# Recognizing the helical face of toxin ParE

A lysine sits just past a short turn in toxin ParE from Planctomycetia, where both chains of the starting antibody Fv reach it with acidic side chains. Next to it, the target offers further basic residues and a hydrophobic patch. All structures and binding effects described here are computed, not measured.

Target sequence: MSKRKPTTVRVHLTERALRDIAQIEQYSIEQFGKATAKRYLSDLEAAIHRLAEHPGLLTQTTDFHPSLHFYRSGRHVLVCDRQADGIVILTLLHATMDIPERLSELEPTLRAETELLNRKLQQAKKSSD

Starting design: VH: QVQLVQSGAEVKKPGASVKVSCKGSGYSYFSNWNHWVRQAPGQRLEWIGEILQLFDLIKYNQKFKGRVTLTVDISASTAYMELSSLRSEDTAVYYCARIEPIRESQIWGQGTLVTVSS VL: DVVMTQSPLSLPVTPGEPASISCRSSQSLLDGDGNQFLNWYLQKPGQSPQLLIYGGSNRASGVPDRFSGSGSGTDFTLKISRVEAEDVGVYYCMQDFNIVDTFGQGTKVEIK

Modelled complex:
Amino acid sequence: MSKRKPTTVRVHLTERALRDIAQIEQYSIEQFGKATAKRYLSDLEAAIHRLAEHPGLLTQTTDFHPSLHFYRSGRHVLVCDRQADGIVILTLLHATMDIPERLSELEPTLRAETELLNRKLQQAKKSSD
Amino acid sequence: QVQLVQSGAEVKKPGASVKVSCKGSGYSYFSNWNHWVRQAPGQRLEWIGEILQLFDLIKYNQKFKGRVTLTVDISASTAYMELSSLRSEDTAVYYCARIEPIRESQIWGQGTLVTVSS
Amino acid sequence: DVVMTQSPLSLPVTPGEPASISCRSSQSLLDGDGNQFLNWYLQKPGQSPQLLIYGGSNRASGVPDRFSGSGSGTDFTLKISRVEAEDVGVYYCMQDFNIVDTFGQGTKVEIK
């Protein structure tokens, strides 16, 4: 009885993040083949699990988009919203792009998508009462 | 160290459904890619499909589309394969397999015999 | 679906001698970067399948070096340089080039 699972926070992916992952899979299959793509997707999942166990691995910038948190996995950066009891994965961006510029373009949309997801999660909690 | 333990043998009548479970042991509660393969008596291995539940990535062999559903309960480290509208031709040993995250290795369950007979 | 055809389907062997199994695919398994999407599995009696070879020629972890894979495109070969008693079972080739994975018919290797 001395061994227990690590405490993990909840992780949710937005519809945008899921679309980004599907595009990453398709690109990876085309460029590197199915087996390599599946391994890369496995590594992304493992990174998300590490974040669920250790949310402190997320990093912030103090100057640009201070509400956003980041974690690099392979060739992609996970762009996250850290909430009191969980992590929302907002989008995945390729590490070679101009991430500050890209996020400036996306920020209003990411904010709206986060608010929509949060309302859905609150509705699910009320229904489970 | 990681093992996949499948649910026990089942005997079903034609038209019924079966749900086979595949539980990972230890802390390896990640879904990772879960694959399902079956083998009818004296026949070749036949791929059923694969799932990475966290990302909603599910692929089915077209032969089984519409009759098979793959799911994963991540918190229970358990994958499921449900096959509906069973026929005698579905009599087979059903295997689950999982890819380990770090390298190209595969962990296989022990197999589950599903017998469909009237 | 990609059809995988193995030969022979039955291969009786004498321990210490070589064995060779052929696999042919109905379409090329070679991508534009030279990767081969052909794998070999062994299913020993009463056991689950185990991966032997991936990517045409790469041995999986723990697989003895008496096993080798070769071939390209549509024609592939698994060789066992010196068969041992523990090598008995059914050998399958499998392709993972397309969305639907498919296996060959299997080759039963047994000691004669």
């Amino acid at each position: 009885m001395s061994k227990r699972k690590p405490t993990t926070v909840r992780v949710h992916l937005t519809e945008r993040a899921l679309r980004d992952i599907a595009q990453i899979e398709q690109y990876s299959i085309e460029q590197f083949g199915k087996a390599t793509a599946k391994r890369y997707l496995s590594d992304l999942e493992a990174a998300i699990h590490r974040l669920a166990e250790h949310p402190g691995l997320l990093t912030q910038t103090t100057d640009f988009h201070p509400s956003l948190h980041f974690y690099r996995s392979g060739r992609h950066v996970l762009v996250c919203d850290r909430q009191a009891d969980g992590i929302v994965i907002l989008t995945l961006l390729h590490a070679t792009m101009d991430i500050p510029e890209r996020l400036s373009e996306l920020e209003p949309t990411l904010r709206a998508e986060t608010e929509l997801l949060n309302r859905k999660l609150q509705q699910a909690k009320k229904s489970s009462d | 160290q990681v093992q996949l333990v499948q649910s026990g043998a089942e005997v079903k009548k034609p038209g019924a459904s079966v749900k086979v479970s595949c539980k990972g042991s230890g802390y390896s509660y990640f879904s990772n890619w879960n694959h399902w393969v079956r083998q009818a008596p004296g026949q070749r291995l036949e791929w059923i499909g694969e799932i990475l539940q966290l990302f909603d990535l599910i692929k089915y062999n077209q032969k089984f589309k519409g009759r098979v559903t793959l799911t994963v309960d991540i918190s229970a480290s358990t994958a499921y394969m449900e096959l509906s509208s069973l026929r005698s031709e579905d009599t087979a040993v059903y295997y689950c397999a999982r890819i380990e995250p770090i390298r190209e290795s595969q962990i296989w369950g022990q197999g589950t015999l599903v017998t469909v007979s009237s | 679906d990609v059809v995988m055809t193995q030969s022979p389907l039955s291969l009786p062997v004498t321990p210490g001698e070589p064995a060779s199994i052929s696999c042919r695919s109905s379409q090329s398994l070679l991508d534009g970067d030279g990767n081969q999407f052909l794998n070999w599995y062994l299913q020993k009696p009463g056991q689950s399948p185990q991966l032997l070879i991936y990517g045409g020629s790469n041995r999986a972890s723990g697989v003895p070096d008496r096993f080798s894979g070769s071939g390209s495109g549509t024609d592939f070969t698994l060789k066992i340089s010196r068969v041992e008693a523990e090598d008995v079972g059914v050998y399958y080739c499998m392709q993972d080039f397309n969305i639907v994975d498919t296996f060959g018919q299997g080759t039963k290797v047994e000691i004669k």

Numbering is sequential along each chain and follows no antibody scheme. The lysine is target K34, paired with heavy-chain E50 and light-chain D101. Target K38 meets heavy-chain W33, H35 and E50, while heavy-chain L52, L54, F55 and L57 cover the patch around target L41. Each mutant is compared with its parent, the best design up to that point.

## The CDR-H2 tip and CDR-H3

Heavy-chain L54Y greatly reduces predicted binding. The parent's leucine fits against target L13, E45 and I48, whereas the mutant cannot be placed reliably on the target. The larger, more polar tyrosine may not fit this space, though without a dependable structure that remains an inference.

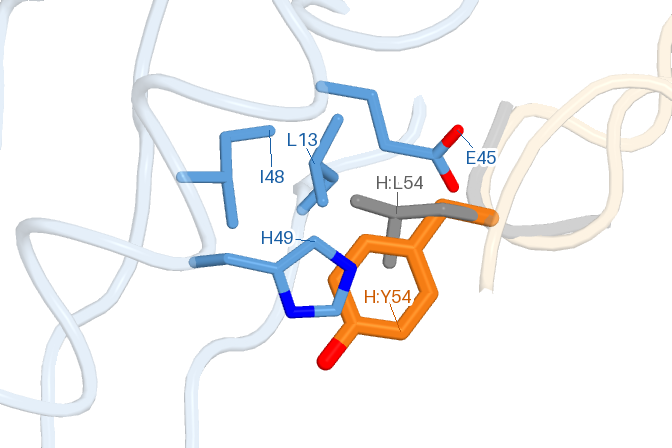
Heavy-chain L54Y beside target L13, E45, I48 and H49, with the old side chain gray, the new one orange and the target residues blue. Dashes in these pictures mark polar contacts in a single prediction; the text goes by what most predictions agree on, which may be fewer bonds.

With heavy-chain R103T, predicted binding is improved, and this mutant becomes the parent. The arginine only grazes target R39, and the threonine makes no lasting contact. No new interaction accounts for the gain, which plausibly comes from removing a positive charge near another one.

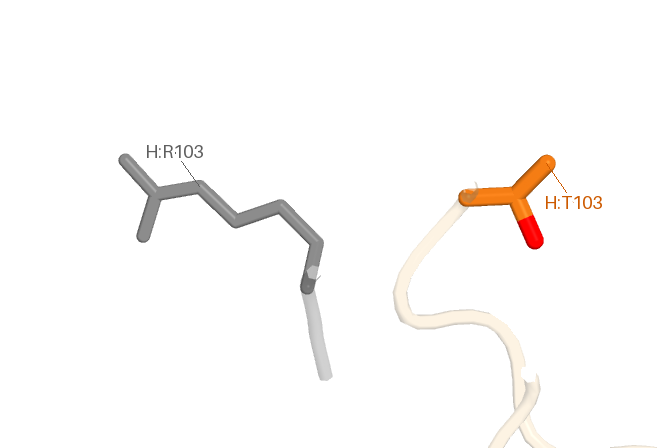
Heavy-chain R103T, with the old binder laid onto the new pose and no target residue close enough to draw.

Heavy-chain I102N is predicted to stabilize the complex and is carried forward. The isoleucine has no regular partner, and the asparagine merely brushes target A35. More happens nearby: heavy-chain E100 gains a salt bridge to target R39, heavy-chain P101 settles against target K38, and light-chain N98 forms a backbone hydrogen bond to target K34, although heavy-chain H35 loses its bond to target K38. The benefit may therefore lie in how the whole loop sits.

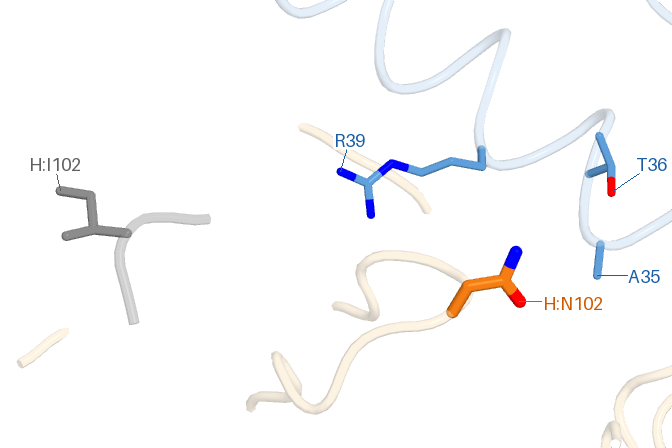
Heavy-chain I102N near target A35, T36 and R39, with the old binder laid onto the new pose.

## CDR-H1 and CDR-H2 along the helices

Heavy-chain Y29R is predicted to destabilize the complex strongly. The tyrosine rests on target H49, but the arginine finds no steady partner. Heavy-chain N32 also loses its hydrogen bonds to target S42 and E45, and bonds gained elsewhere with target K34 and K38 apparently do not compensate.

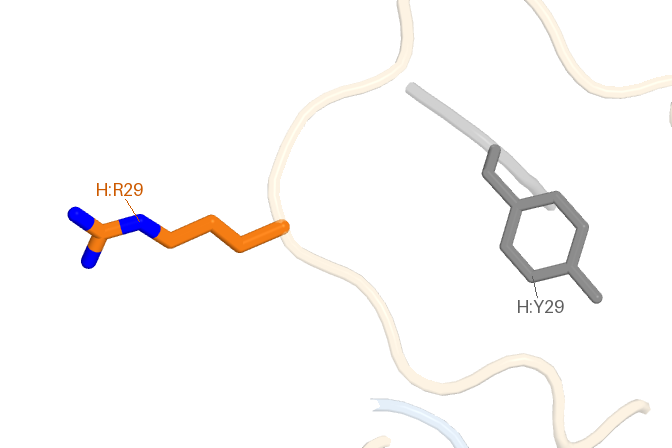
Heavy-chain Y29R, with the old binder laid onto the new pose and no target residue within drawing range.

Heavy-chain Y29H likewise leaves predicted binding much reduced. Histidine keeps an aromatic ring but not the contact with target H49, and heavy-chain E100 and P101 let go of target R39 and K38, respectively. Together, the two replacements suggest that tyrosine's large, uncharged ring helps position this part of the binder.

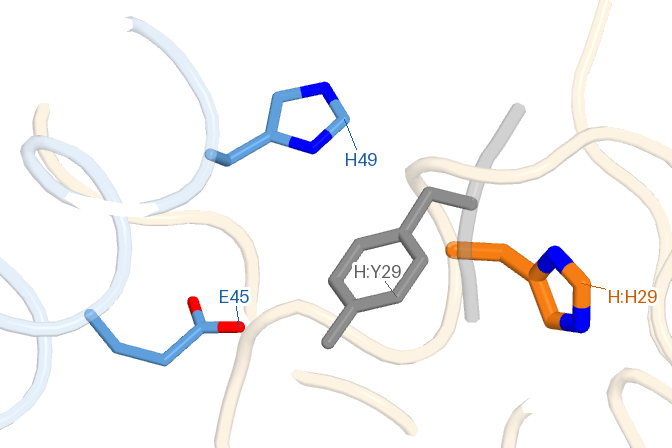
Heavy-chain Y29H with target E45 and H49.

Predicted binding is sharply reduced by heavy-chain L52S. Leucine lies against target L41, while the serine mutant yields no trustworthy bound arrangement. A small polar group may disturb the nonpolar packing that shapes CDR-H2, so the loss need not reflect the target contact itself.

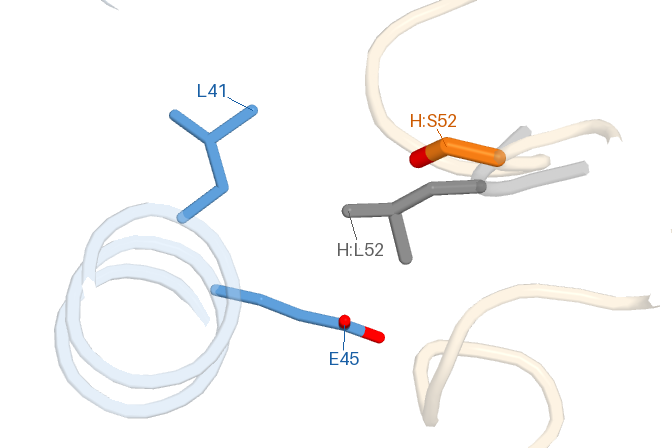
Heavy-chain L52S with target L41 and E45.

Heavy-chain S31N and W33Y together reduce predicted binding. Serine and asparagine both just skim target E45. The tryptophan leans on target K38 and L41 and hydrogen-bonds to the backbone of that lysine, whereas the tyrosine keeps only the packing against the lysine. CDR-H3 gains contacts with target S42 and R39, but heavy-chain E100 loses its salt bridge. Removing the tryptophan is the likelier cause, although this mutant cannot separate the edits.

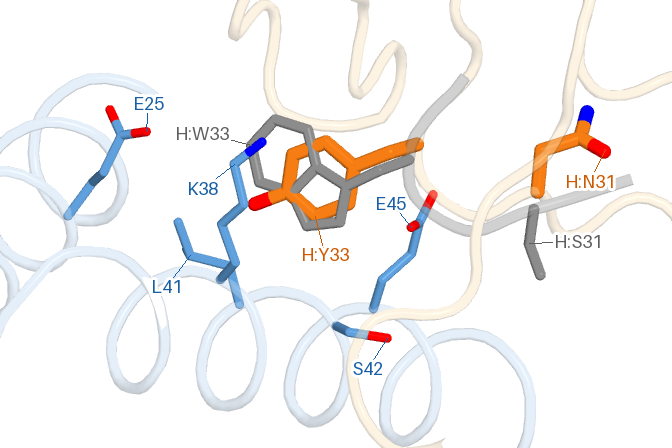
Heavy-chain W33Y and S31N among target E25, K38, L41, S42 and E45.

Heavy-chain S31R leaves predicted binding essentially unchanged, so the parent stays. Where serine hardly reaches target E45, arginine lies along target H49 and forms a salt bridge with target E53. The cost of desolvating and ordering a long charged side chain may cancel what these contacts offer.

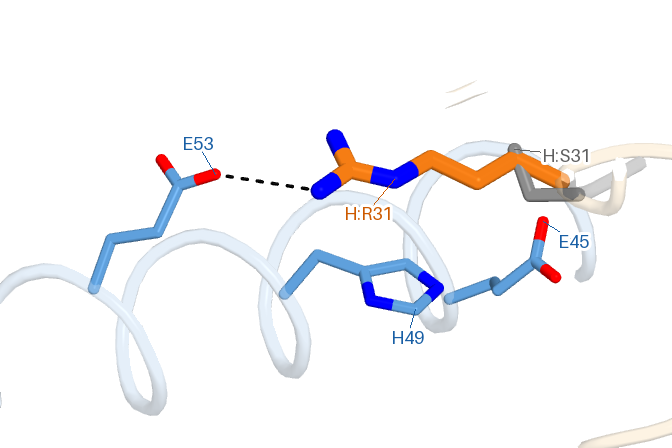
Heavy-chain S31R with target E45, H49 and E53.

Combining heavy-chain E50F and F55P is predicted to destabilize the complex severely. In the parent, the glutamate pairs with target K38, and the phenylalanine nestles among target L13, I21, L41, L44, E45 and I48. The mutant has no reliable placement. It gives up both a complementary charge and a broad hydrophobic contact, and proline may also distort the loop, so neither edit can be blamed alone.

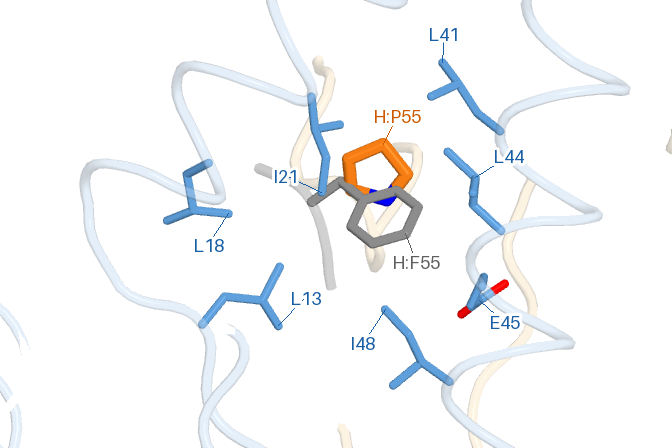
Heavy-chain F55P, with the mutant laid onto the earlier design's pose, among target L13, L18, I21, L41, L44, E45 and I48.

## The light chain and the turn at target G33

The light-chain pair G32P and F37Q improves predicted binding, and both edits enter the parent. Glycine makes no persistent contact, but proline sits against target Q31 and F32. Phenylalanine simply rests on target A35, whereas glutamine hydrogen-bonds to target T36 and to the backbone of target F32, K34 and A35. An amide can both donate and accept hydrogen bonds, which probably suits the exposed peptide groups of a turn, though the credit belongs to the pair.

Elsewhere, heavy-chain E104 replaces E100 as the partner of target R39. Heavy-chain Y29 leaves target H49, suggesting that this particular contact is dispensable in the new arrangement.

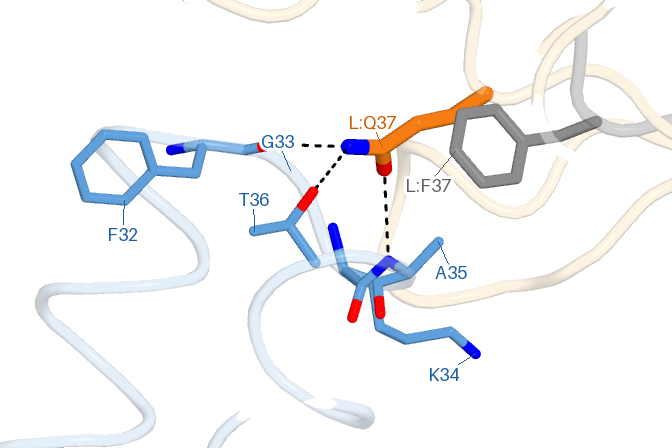
Light-chain F37Q beside target F32, G33, K34, A35 and T36.

With light-chain D96N and D101R, predicted binding is reduced. The first edit trades contacts with target A35 for hydrogen bonds to target K34. The second replaces a salt bridge to target K34 with a positive charge close to both that lysine and target K38. Heavy-chain E50 also loses its bridge to target K34. Charge repulsion is the natural explanation, although it is not tested separately.

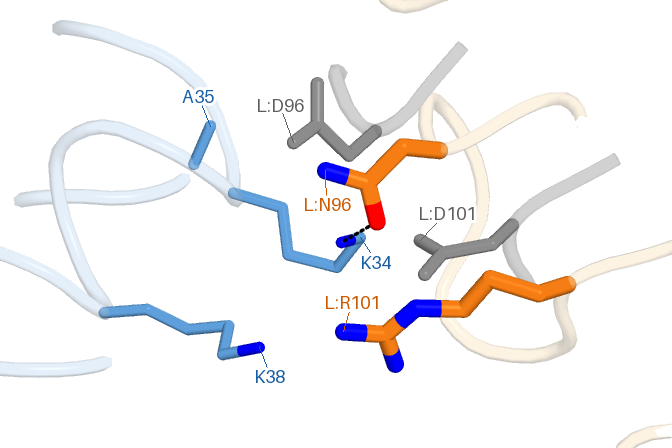
Light-chain D96N and D101R with target K34, A35 and K38.

Heavy-chain E100P with light-chain N98Q leaves predicted binding about the same, and neither is kept. In this parent the glutamate has no steady target contact, and the proline adds none. Asparagine and glutamine both only graze target K34, so little is exchanged at the interface.

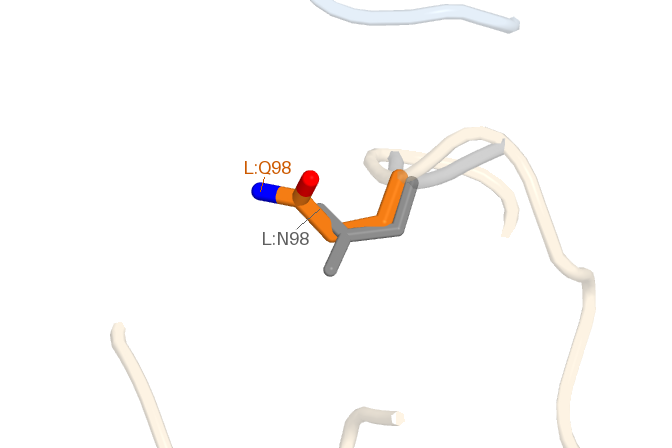
Light-chain N98Q, with no target residue near enough to show.

Light-chain D96P and I99L are together predicted to destabilize the complex. Leucine preserves the isoleucine's packing on target I29 and its backbone bond to target K34. Proline, which has no backbone amide hydrogen and restricts loop shape, loses the aspartate's main-chain bond with target A35. Light-chain Q37 also loosens its hold on the turn, and heavy-chain E104 parts from target R39. The contacts point toward the proline without isolating it.

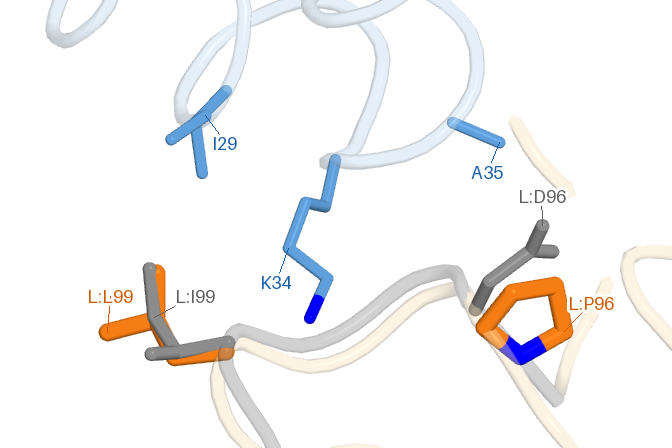
Light-chain I99L and D96P with target I29, K34 and A35.

Predicted binding is roughly unchanged by light-chain Q37E, and the parent retains glutamine. Glutamate gives up the hydrogen bonds around the turn but stays against target A35 and forms a salt bridge with target R39, which heavy-chain E104 releases. Heavy-chain P101 gains packing on target K38, R39 and S42. One set of interactions appears to substitute for another.

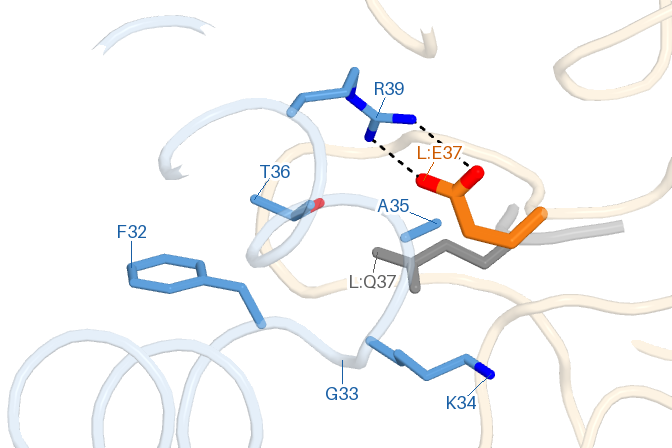
Light-chain Q37E beside target F32, G33, K34, A35, T36 and R39.

## The heavy chain beside target L41

Heavy-chain L52V makes no clear difference to predicted binding and is not adopted. The shorter valine loses the leucine's contact with target L41, which heavy-chain W33 now covers. That tryptophan exchanges its hydrogen bond to target K38 for one to target E45, while heavy-chain N32 loses its bonds. Set against the serine mutant, made in an earlier parent, this suggests that nonpolar character matters more here than reaching the target.

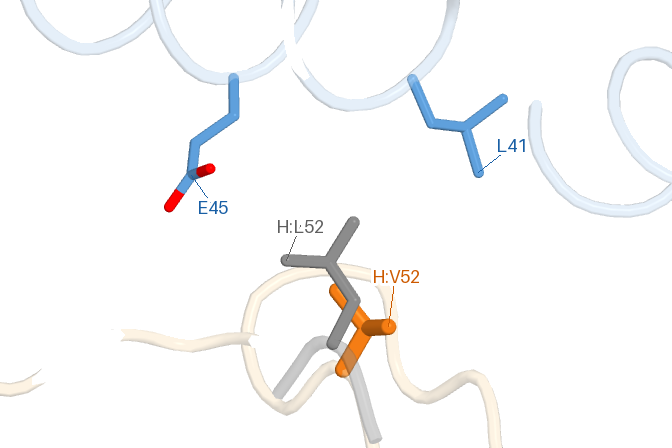
Heavy-chain L52V with target L41 and E45.

## The whole interface

The best design carries heavy-chain I102N and R103T with light-chain G32P and F37Q. Its predicted binding is greatly improved over the start, and its interface is modelled with confidence.

Final design: VH: QVQLVQSGAEVKKPGASVKVSCKGSGYSYFSNWNHWVRQAPGQRLEWIGEILQLFDLIKYNQKFKGRVTLTVDISASTAYMELSSLRSEDTAVYYCARIEPNTESQIWGQGTLVTVSS VL: DVVMTQSPLSLPVTPGEPASISCRSSQSLLDPDGNQQLNWYLQKPGQSPQLLIYGGSNRASGVPDRFSGSGSGTDFTLKISRVEAEDVGVYYCMQDFNIVDTFGQGTKVEIK

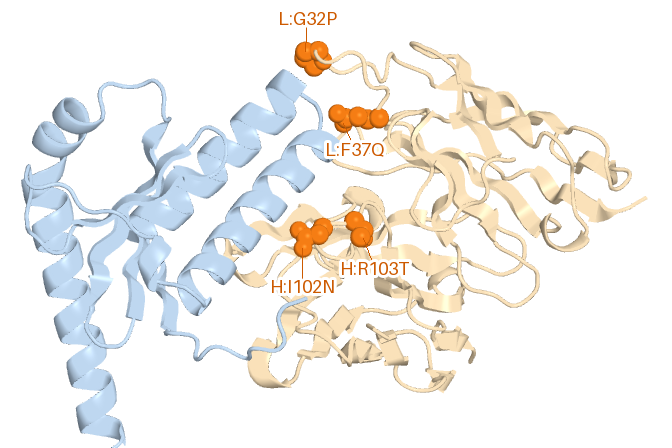
The whole final complex, with the target pale blue, the binder pale orange and the side chains that differ from the start as orange spheres.

On the target's hydrophobic patch, the predictions favor a nonpolar CDR-H2: heavy-chain F55 at the center, L54 and L57 alongside, and leucine or valine at position 52. Target K34 and K38 are best met by the acids at heavy-chain E50 and light-chain D101, with heavy-chain W33 lying against target K38. Around the turn, the favored combination is light-chain P32 with glutamine or glutamate at light-chain 37, supported by backbone hydrogen bonds from CDR-L3. Small, neutral polar side chains are preferred at heavy-chain 102 and 103, and tyrosine fares better than arginine or histidine at heavy-chain 29.

The same predictions argue against tyrosine at heavy-chain 54, serine at heavy-chain 52, and positive charge facing target K34, K38 or R39. Proline at heavy-chain 55 or light-chain 96 also looks unfavorable, although that evidence, like the evidence for the acids and the tryptophan, comes from paired edits.